The target was a MarR family transcriptional regulator from Alteromonadales.

Target sequence: MNIKNIHTILNIIIDFKLTTTEISIFQDALLLSQSRNDFSLNRHHLRFKSGEVTQQAISKSISNLEKKGLLIQIGKHGNQIQHKLCEGVFNVQ

Starting nanobody, numbered sequentially like the target: DVQLVESGGGLVQPGGSLRLSCAASESIIKDHNLAWYRQGPGEQRELVAVITIGGFTDYADSVKGRFTISRDNAKNMVYLLMSNLRPEDTAVYYCNRNWQDPWGQGTQVTVSS

Folding the sequences together gives this model.
């Protein structure tokens, strides 16, 4: 995964109007993407503290990131939905 | 409910080209992220290309530089232009909104000499 500079990441957060929960998930997705192109966003892959965010809020935020086009469902591995970040978003348009 | 119908598949020689089309039953292409997926024999369905509402694109590594996804909002169509086709591109190709049921019947692409 080709990680973009901080200006690109900040512009994405602002332009896509990410909520705080969406930003946290986006940051976790960025970290996961450093080691692999495909990843799962299950609770144990996310760095929320115990009791910080409900599973319902996580699921809604993932759905919103998908609708915004930042997360793309690429398939399943067993029962786990696999995602990637949309690389085109990180290239200037 | 939106129905997406795939077409344009066929038999083609290695190195050849095809353009797949995805028609929506309603005027909704402009309001959704659209993607092409494919499923080869004995394989799991995989992402090929995506185009977002904002016009951003992404591709599977195996097709980068050879395939181009595009959208024509006026015609309510999404296309996949496939160039320099290889036998491993043989699959049923599906158009879908972010891996959501129901799936269309797909369109078969066979790359063989």
């Amino acid at each position: 995964m080709n990680i973009k500079n901080i200006h690109t990441i900040l512009n994405i957060i602002i332009d896509f109007k990410l909520t705080t929960t969406e930003i946290s998930i986006f940051q976790d997705a960025l970290l996961l993407s450093q080691s692999r192109n495909d990843f799962s966003l299950n609770r144990h892959h996310l760095r929320f503290k115990s009791g910080e965010v409900t599973q319902q809020a996580i699921s809604k935020s993932i759905s919103n990131l998908e609708k915004k086009g930042l997360l793309i469902q690429i398939g399943k591995h067993g029962n786990q939905i696999q995602h990637k970040l949309c690389e085109g978003v990180f290239n200037v348009q | 409910d939106v129905q997406l119908v795939e077409s344009g598949g066929g038999l083609v020689q290695p190195g050849g080209s095809l353009r797949l089309s995805c028609a929506a039953s309603e005027s909704i292409i402009k309001d959704h992220n659209l993607a092409w997926y494919r499923q080869g024999p004995g394989e799991q369905r995989e992402l090929v290309a995506v185009i977002t509402i904002g016009g951003f694109t992404d591709y599977a590594d195996s097709v980068k530089g050879r395939f181009t996804i595009s959208r024509d909002n006026a015609k309510n169509m999404v296309y996949l232009l496939m160039s320099n086709l290889r036998p491993e591109d043989t699959a049923v190709y599906y158009c879908n909104r972010n891996w959501q049921d129901p799936w269309g019947q797909g369109t078969q692409v066979t790359v063989s000499s």

All structures and all gains, losses and neutral effects described here were computed, not measured.

The first variant changed the binder's glycine 55 to methionine and asparagine 98 to glutamine, and the pair was predicted to be neutral. Position 55, in CDR2, made no lasting contact either way. In CDR3, Asn98 had hydrogen-bonded to the target's Glu66 and Gln73 backbone and packed against Gln73, whereas the longer glutamine bonded only to the Glu66 backbone. The starting design remained the incumbent.

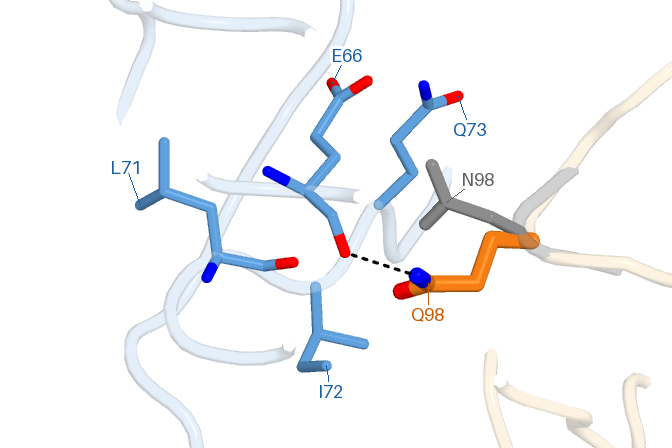
Asparagine 98 to glutamine near target Glu66 and Gln73, with the old side chain gray, the new one orange and target residues blue. In every panel, a dashed line is a polar contact in that particular model; some don't hold up in repeat predictions, and the text doesn't count them.

Changing phenylalanine 56 to tyrosine and asparagine 98 to glycine gave a much poorer predicted binder, with no reliable pose. In CDR2, Phe56 had rested against the target's Phe16, Gly88 and Val89. A hydroxyl may have suited this nonpolar patch badly, but glycine also removed the side-chain contacts at 98, so either edit could have been responsible.

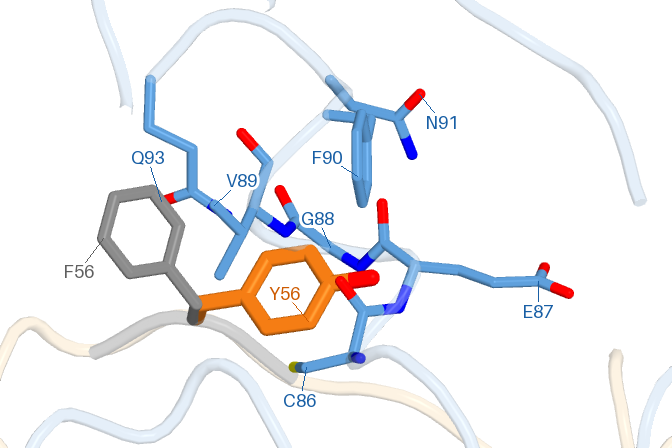
Phenylalanine 56 to tyrosine, overlaid on the earlier pose, near target Gly88 and Val89.

A variant with phenylalanine 56 to leucine and threonine 57 to isoleucine was predicted to bind far worse and could not be placed with confidence. Leucine kept the hydrophobic character but lacked the flat ring. Thr57 had bonded to the target's Gly88 backbone through its own backbone, which isoleucine could in principle also do.

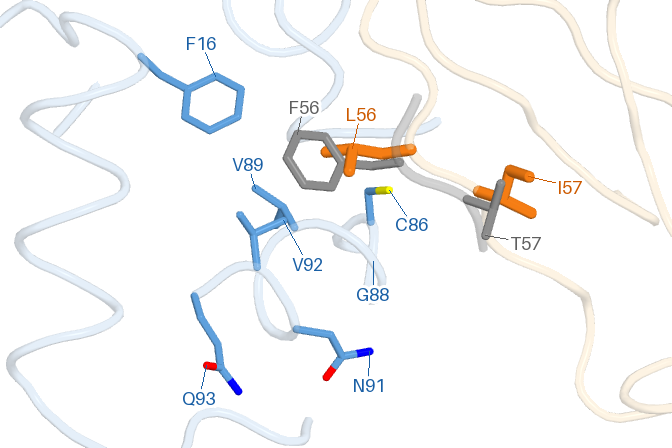
Phenylalanine 56 to leucine and threonine 57 to isoleucine near target Phe16, Gly88 and Val89.

Phenylalanine 56 to isoleucine with aspartate 58 to glutamate was predicted to be strongly deleterious, leaving the binding mode uncertain. Asp58, also in CDR2, had formed a salt bridge with the target's Lys84, packed against Cys86 and Glu87, and hydrogen-bonded to the Glu87 backbone despite the like charge nearby. The variant thus altered both a polar network and the neighboring nonpolar contact.

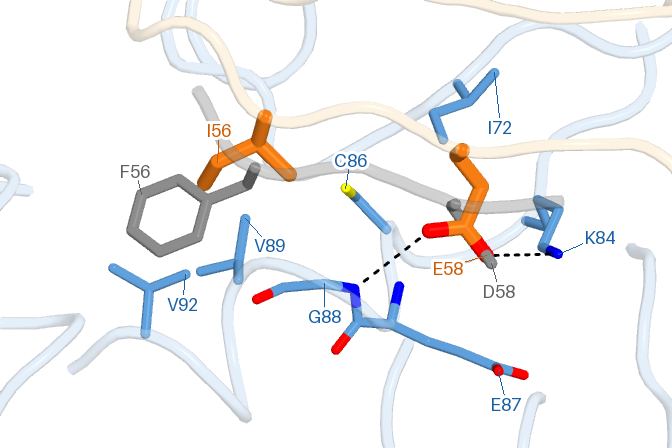
Phenylalanine 56 to isoleucine and aspartate 58 to glutamate near target Lys84, Glu87 and Val89.

With glycine 55 to alanine and phenylalanine 56 to tryptophan, the nanobody was predicted to bind much worse, and no dependable complex emerged. Since position 55 had accepted methionine in an earlier pair, the likelier cause was tryptophan, perhaps too bulky for the patch at the target's Phe16 and Val89.

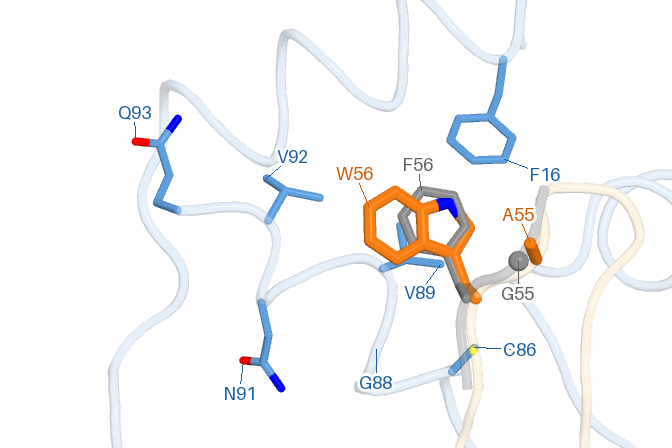
Glycine 55 to alanine and phenylalanine 56 to tryptophan near target Phe16 and Val89.

Combining aspartate 58 to proline with tryptophan 99 to phenylalanine produced a far poorer predicted binder whose position was unresolved. Proline could not form the salt bridge to the target's Lys84 and would restrict the backbone. In CDR3, phenylalanine offered less surface than Trp99, which had lain along the target strand at Gln73, Ile74 and Gly75.

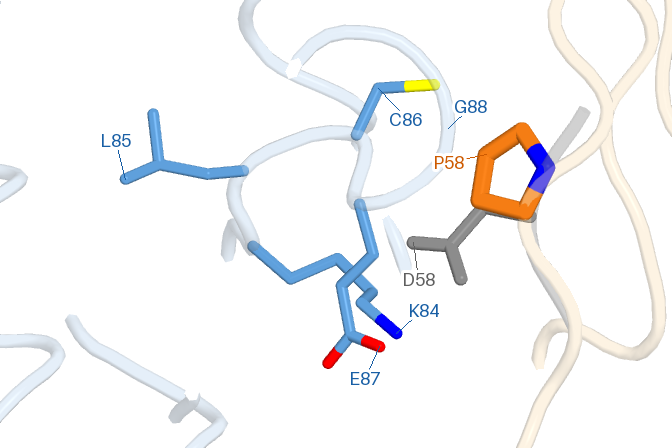
Aspartate 58 to proline, overlaid on the earlier pose, near target Lys84 and Glu87.

Phenylalanine 56 to isoleucine, this time with aspartate 58 to methionine, was predicted to be highly deleterious. No trustworthy pose was found. The variant gave up both the aromatic ring and the charge that paired with the target's Lys84, and their effects could not be separated.

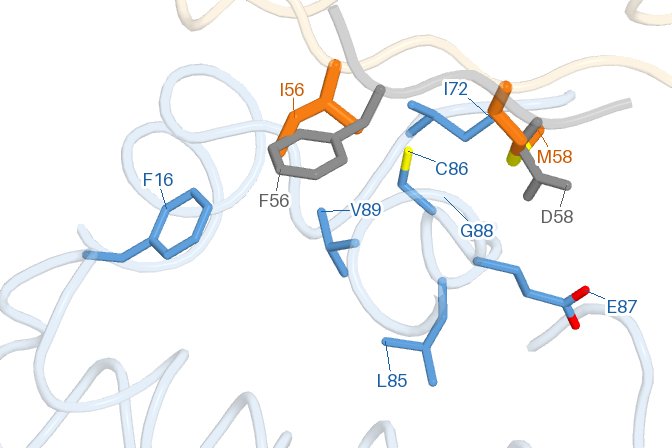
Phenylalanine 56 to isoleucine and aspartate 58 to methionine near target Phe16, Glu87 and Val89.

The variant carrying threonine 57 to methionine and tyrosine 59 to leucine was predicted to bind about as well as the incumbent, which was retained. Met57 kept the backbone hydrogen bond to the target's Gly88, and Leu59 lost only a glancing contact with Lys84. A bond between backbones can survive a change of side chain, which probably explained the tolerance.

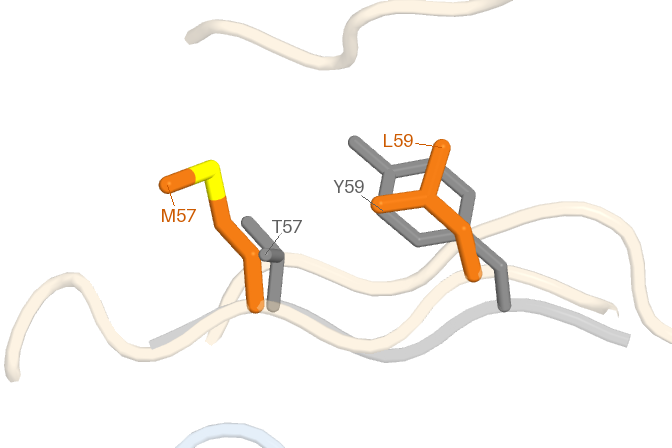
Threonine 57 to methionine and tyrosine 59 to leucine, with no target residue close enough to draw.

Isoleucine 53 to arginine together with asparagine 98 to leucine made a much poorer predicted binder, lacking a credible pose. In CDR2, Ile53 had only grazed the target's Lys67, so arginine may have brought like charges together. Leucine, meanwhile, could not reproduce the side-chain hydrogen bonding of Asn98.

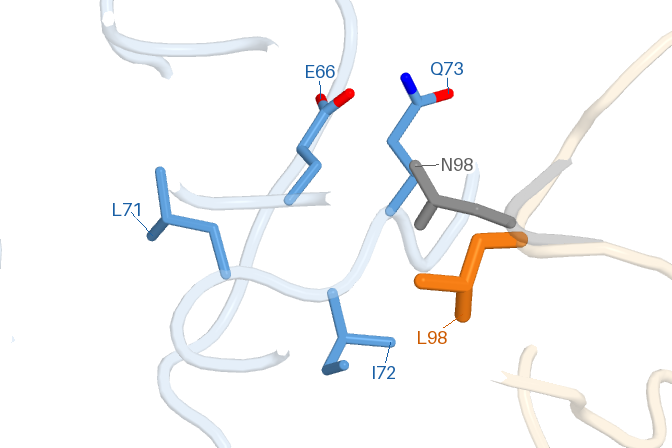
Asparagine 98 to leucine, overlaid on the earlier pose, near target Glu66 and Gln73.

On its own, asparagine 98 to isoleucine was predicted to bind worse. Isoleucine still packed against the target's Gln73, but the hydrogen bonds to Glu66 and the Gln73 backbone disappeared. This suggested that the site favored a polar group over packing alone.

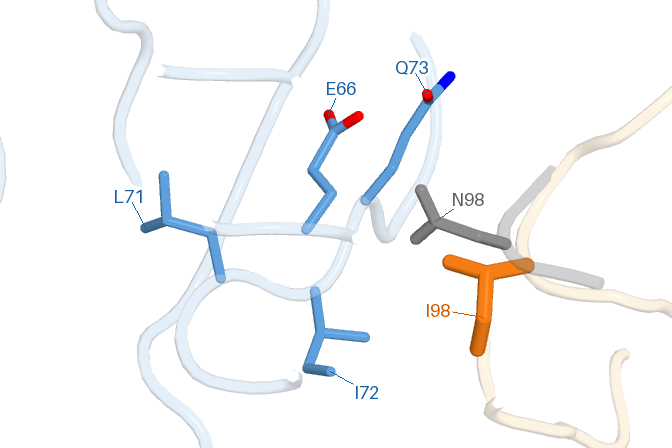
Asparagine 98 to isoleucine near target Glu66 and Gln73.

The single edit aspartate 58 to glutamate was predicted to be strongly deleterious, and the pose became unreliable. The charge was unchanged, so length was the probable problem. An extra methylene may have displaced the carboxylate from where it could meet both the target's Lys84 and the Glu87 backbone. This edit alone could have accounted for the outcome of its earlier pairing with Ile56.

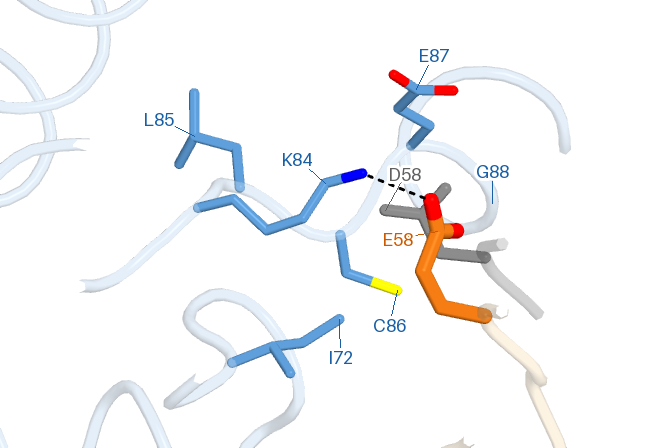
Aspartate 58 to glutamate near target Lys84, Cys86 and Glu87.

A variant joining asparagine 33 to tyrosine with phenylalanine 56 to serine was predicted to bind far worse, with no well-defined placement. In CDR1, the compact amide of Asn33 had hydrogen-bonded to the target backbone at Glu66 and Lys67. Tyrosine was unlikely to match that geometry, and serine offered the nonpolar patch little to pack against.

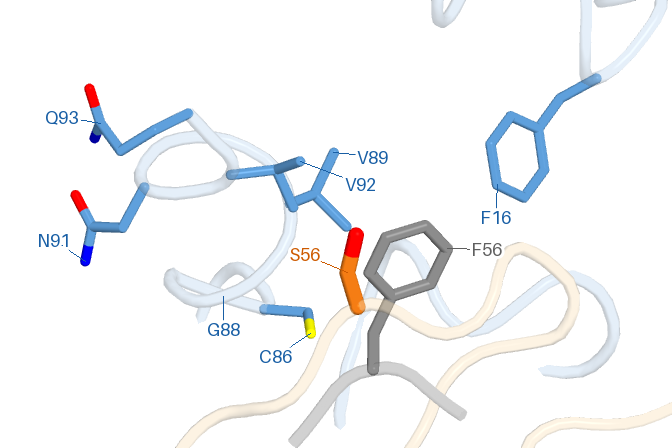
Phenylalanine 56 to serine near target Phe16, Gly88 and Val89.

Threonine 52 to histidine yielded a much poorer predicted binder that could not be positioned reliably. Thr52, in CDR2, had packed against Gly69 in a target loop. Packing on glycine means approaching the backbone closely, so there may have been no room for an imidazole ring.

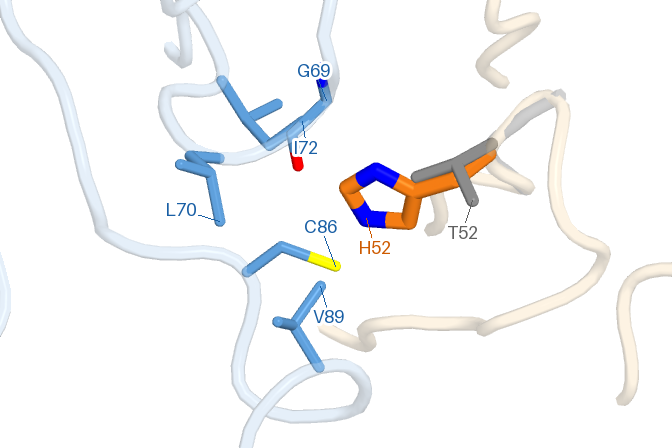
Threonine 52 to histidine, overlaid on the earlier pose, near target Gly69 and Ile72.

Glycine 54 to arginine was predicted to be beneficial. Glycine had made no lasting contact from this CDR2 position, whereas arginine reached a target helix, hydrogen-bonding to the Asp15 backbone and packing against Phe16. Its long stem and polar tip apparently extended the interface beside the binder's Phe56. This variant became the incumbent.

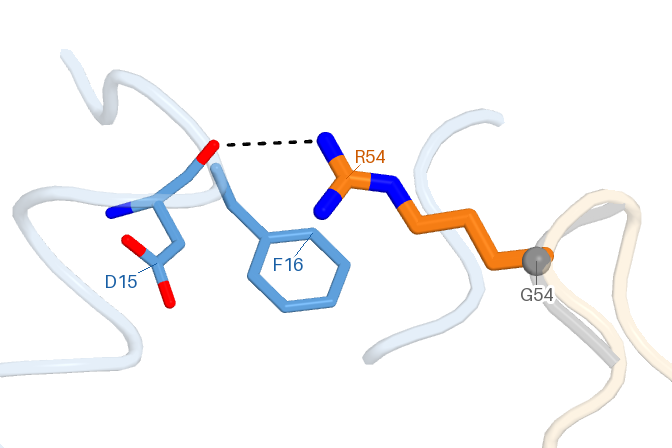
Glycine 54 to arginine near target Asp15 and Phe16.

Adding isoleucine 53 to valine and aspartate 58 to lysine gave a variant predicted to bind much worse, without a convincing pose. Valine only trimmed a residue at the margin of the interface. The likelier cause was lysine, which replaced the partner of the target's Lys84 with a longer side chain of opposite charge.

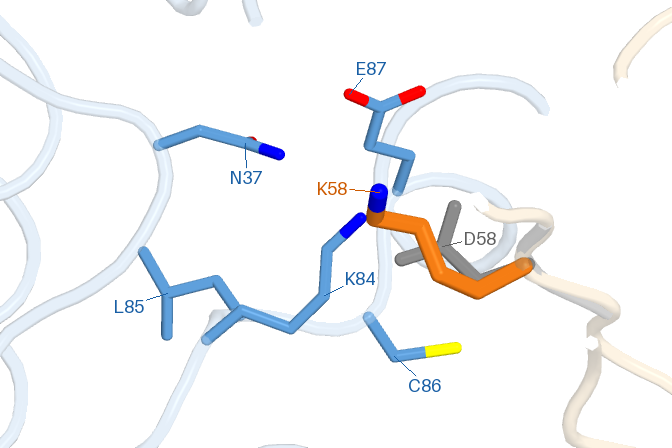
Aspartate 58 to lysine, overlaid on the earlier pose, near target Lys84 and Glu87.

Histidine 32 to asparagine with asparagine 98 to lysine produced a better predicted binder. Position 32, in CDR1, made no persistent contact before or after. Lys98 exchanged the asparagine's hydrogen bonds for a salt bridge with the target's Glu66 and still packed against Gln73. The binder's Trp99 gained a backbone hydrogen bond to Gln73 and packing on Lys76 while losing contact with Ile74, whose backbone bonded to that of framework residue Leu47. Charge pairing was a plausible contributor, although neither edit was tested alone. Both passed into the new incumbent.

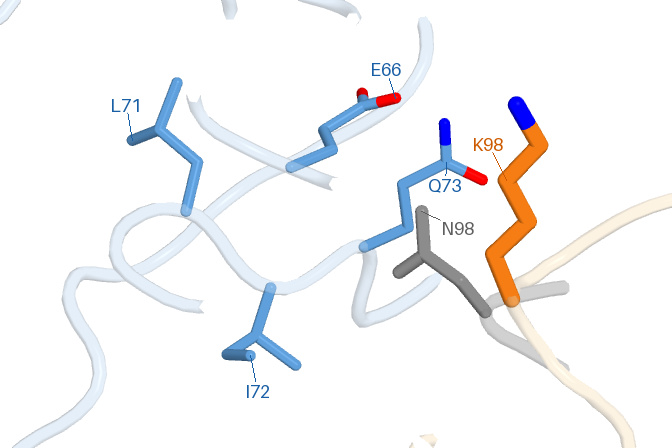
Asparagine 98 to lysine near target Glu66 and Gln73.

With lysine 30 to arginine and glutamine 100 to glutamate, the nanobody was predicted to bind better. Position 30, in CDR1, stayed out of steady contact. In CDR3, where Gln100 had lacked a stable partner, Glu100 made backbone and side-chain hydrogen bonds with the target's Gln73 and packed against Gln73 and Ile81. These contacts may have outweighed the accompanying loss of the salt bridge from Lys98 to Glu66, though the edits were not separated. The pair was carried forward.

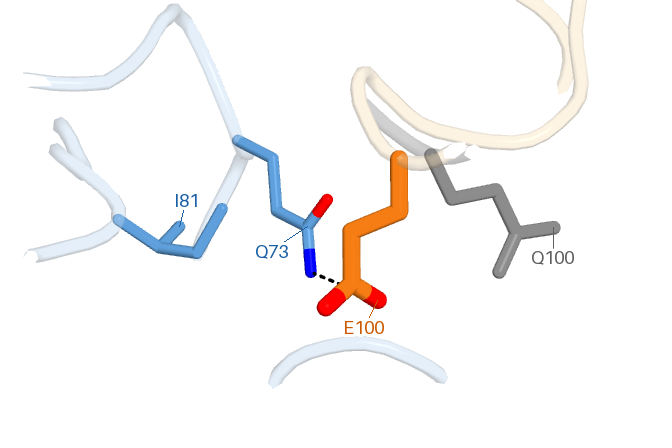
Glutamine 100 to glutamate near target Gln73 and Ile81.

Asparagine 33 to histidine plus glutamate 100 to tyrosine was predicted to be severely deleterious, and no secure pose remained. The edits put rings in place of polar groups that had bonded to the target's Glu66 and Lys67 backbone and to Gln73, respectively. Disruption at either site could have explained the result.

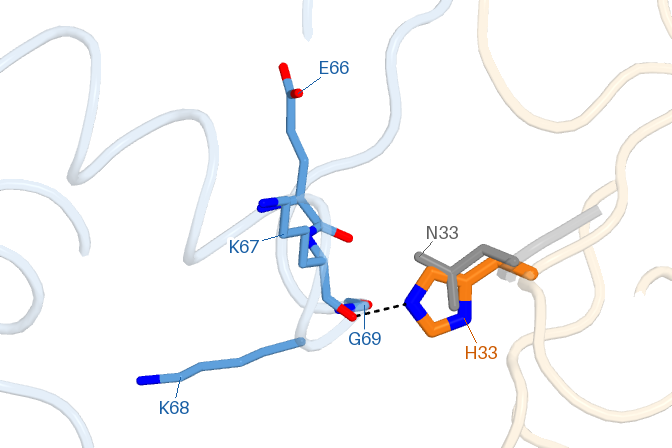
Asparagine 33 to histidine near target Glu66 and Lys67.

The variant with isoleucine 53 to glycine and aspartate 58 to isoleucine was a far poorer predicted binder, with an indeterminate pose. Isoleucine could supply neither the salt bridge to the target's Lys84 nor the side-chain bond to the Glu87 backbone, and glycine may have loosened CDR2.

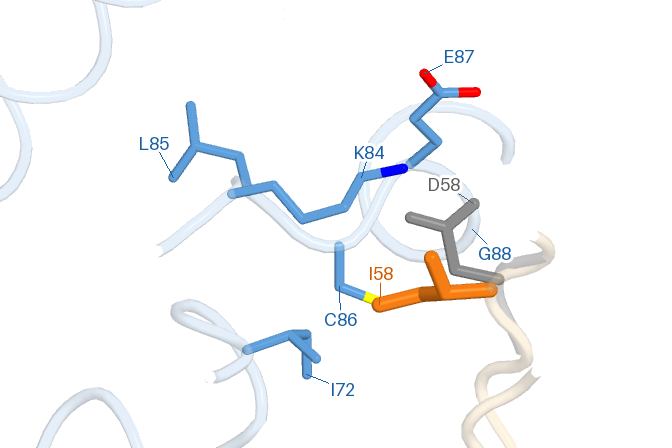
Aspartate 58 to isoleucine, overlaid on the earlier pose, near target Lys84 and Glu87.

The best design overall therefore carried Arg30, Asn32, Arg54, Lys98 and Glu100. It was predicted to bind far better than the starting nanobody, with a confidently modelled interface.

Final sequence: DVQLVESGGGLVQPGGSLRLSCAASESIIRDNNLAWYRQGPGEQRELVAVITIRGFTDYADSVKGRFTISRDNAKNMVYLLMSNLRPEDTAVYYCNRKWEDPWGQGTQVTVSS

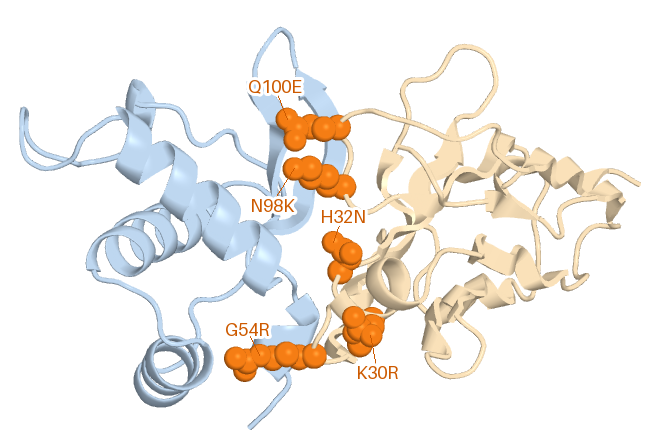
The final complex, with the target pale blue, the binder pale orange and side chains differing from the start as orange spheres.

Against this target, the predictions favored a closely fitted CDR2. Binder position 58 called for a short, acidic aspartate facing the target's Lys84 and Glu87 backbone, and position 52 for a small residue such as threonine against Gly69. Phenylalanine at 56 covered the target's Phe16, Gly88, Val89 and Val92, and arginine at 54 extended the contact to Asp15. Position 57 contributed through its backbone and appeared more permissive.

In CDR3, the predictions favored a polar or basic residue at 98, tryptophan at 99 along target residues 73 to 76, and glutamate at 100 beside Gln73 and Ile81. Asn33 in CDR1 bonded to the target backbone at Glu66 and Lys67. The unedited Tyr37, Leu47 and Val50 engaged the target strand from Ile72 to Ile74, and the binder's Lys64 paired with Glu87.

The clearest things to avoid were a longer acid at 58, a bulky ring at 52 and a purely hydrophobic side chain at 98. Every variant that replaced Phe56, Asn33 or Trp99 was also predicted to bind far worse, though always in the company of a second edit. Each predicted gain left these residues in place and included a long, charged side chain that made new contacts with the target.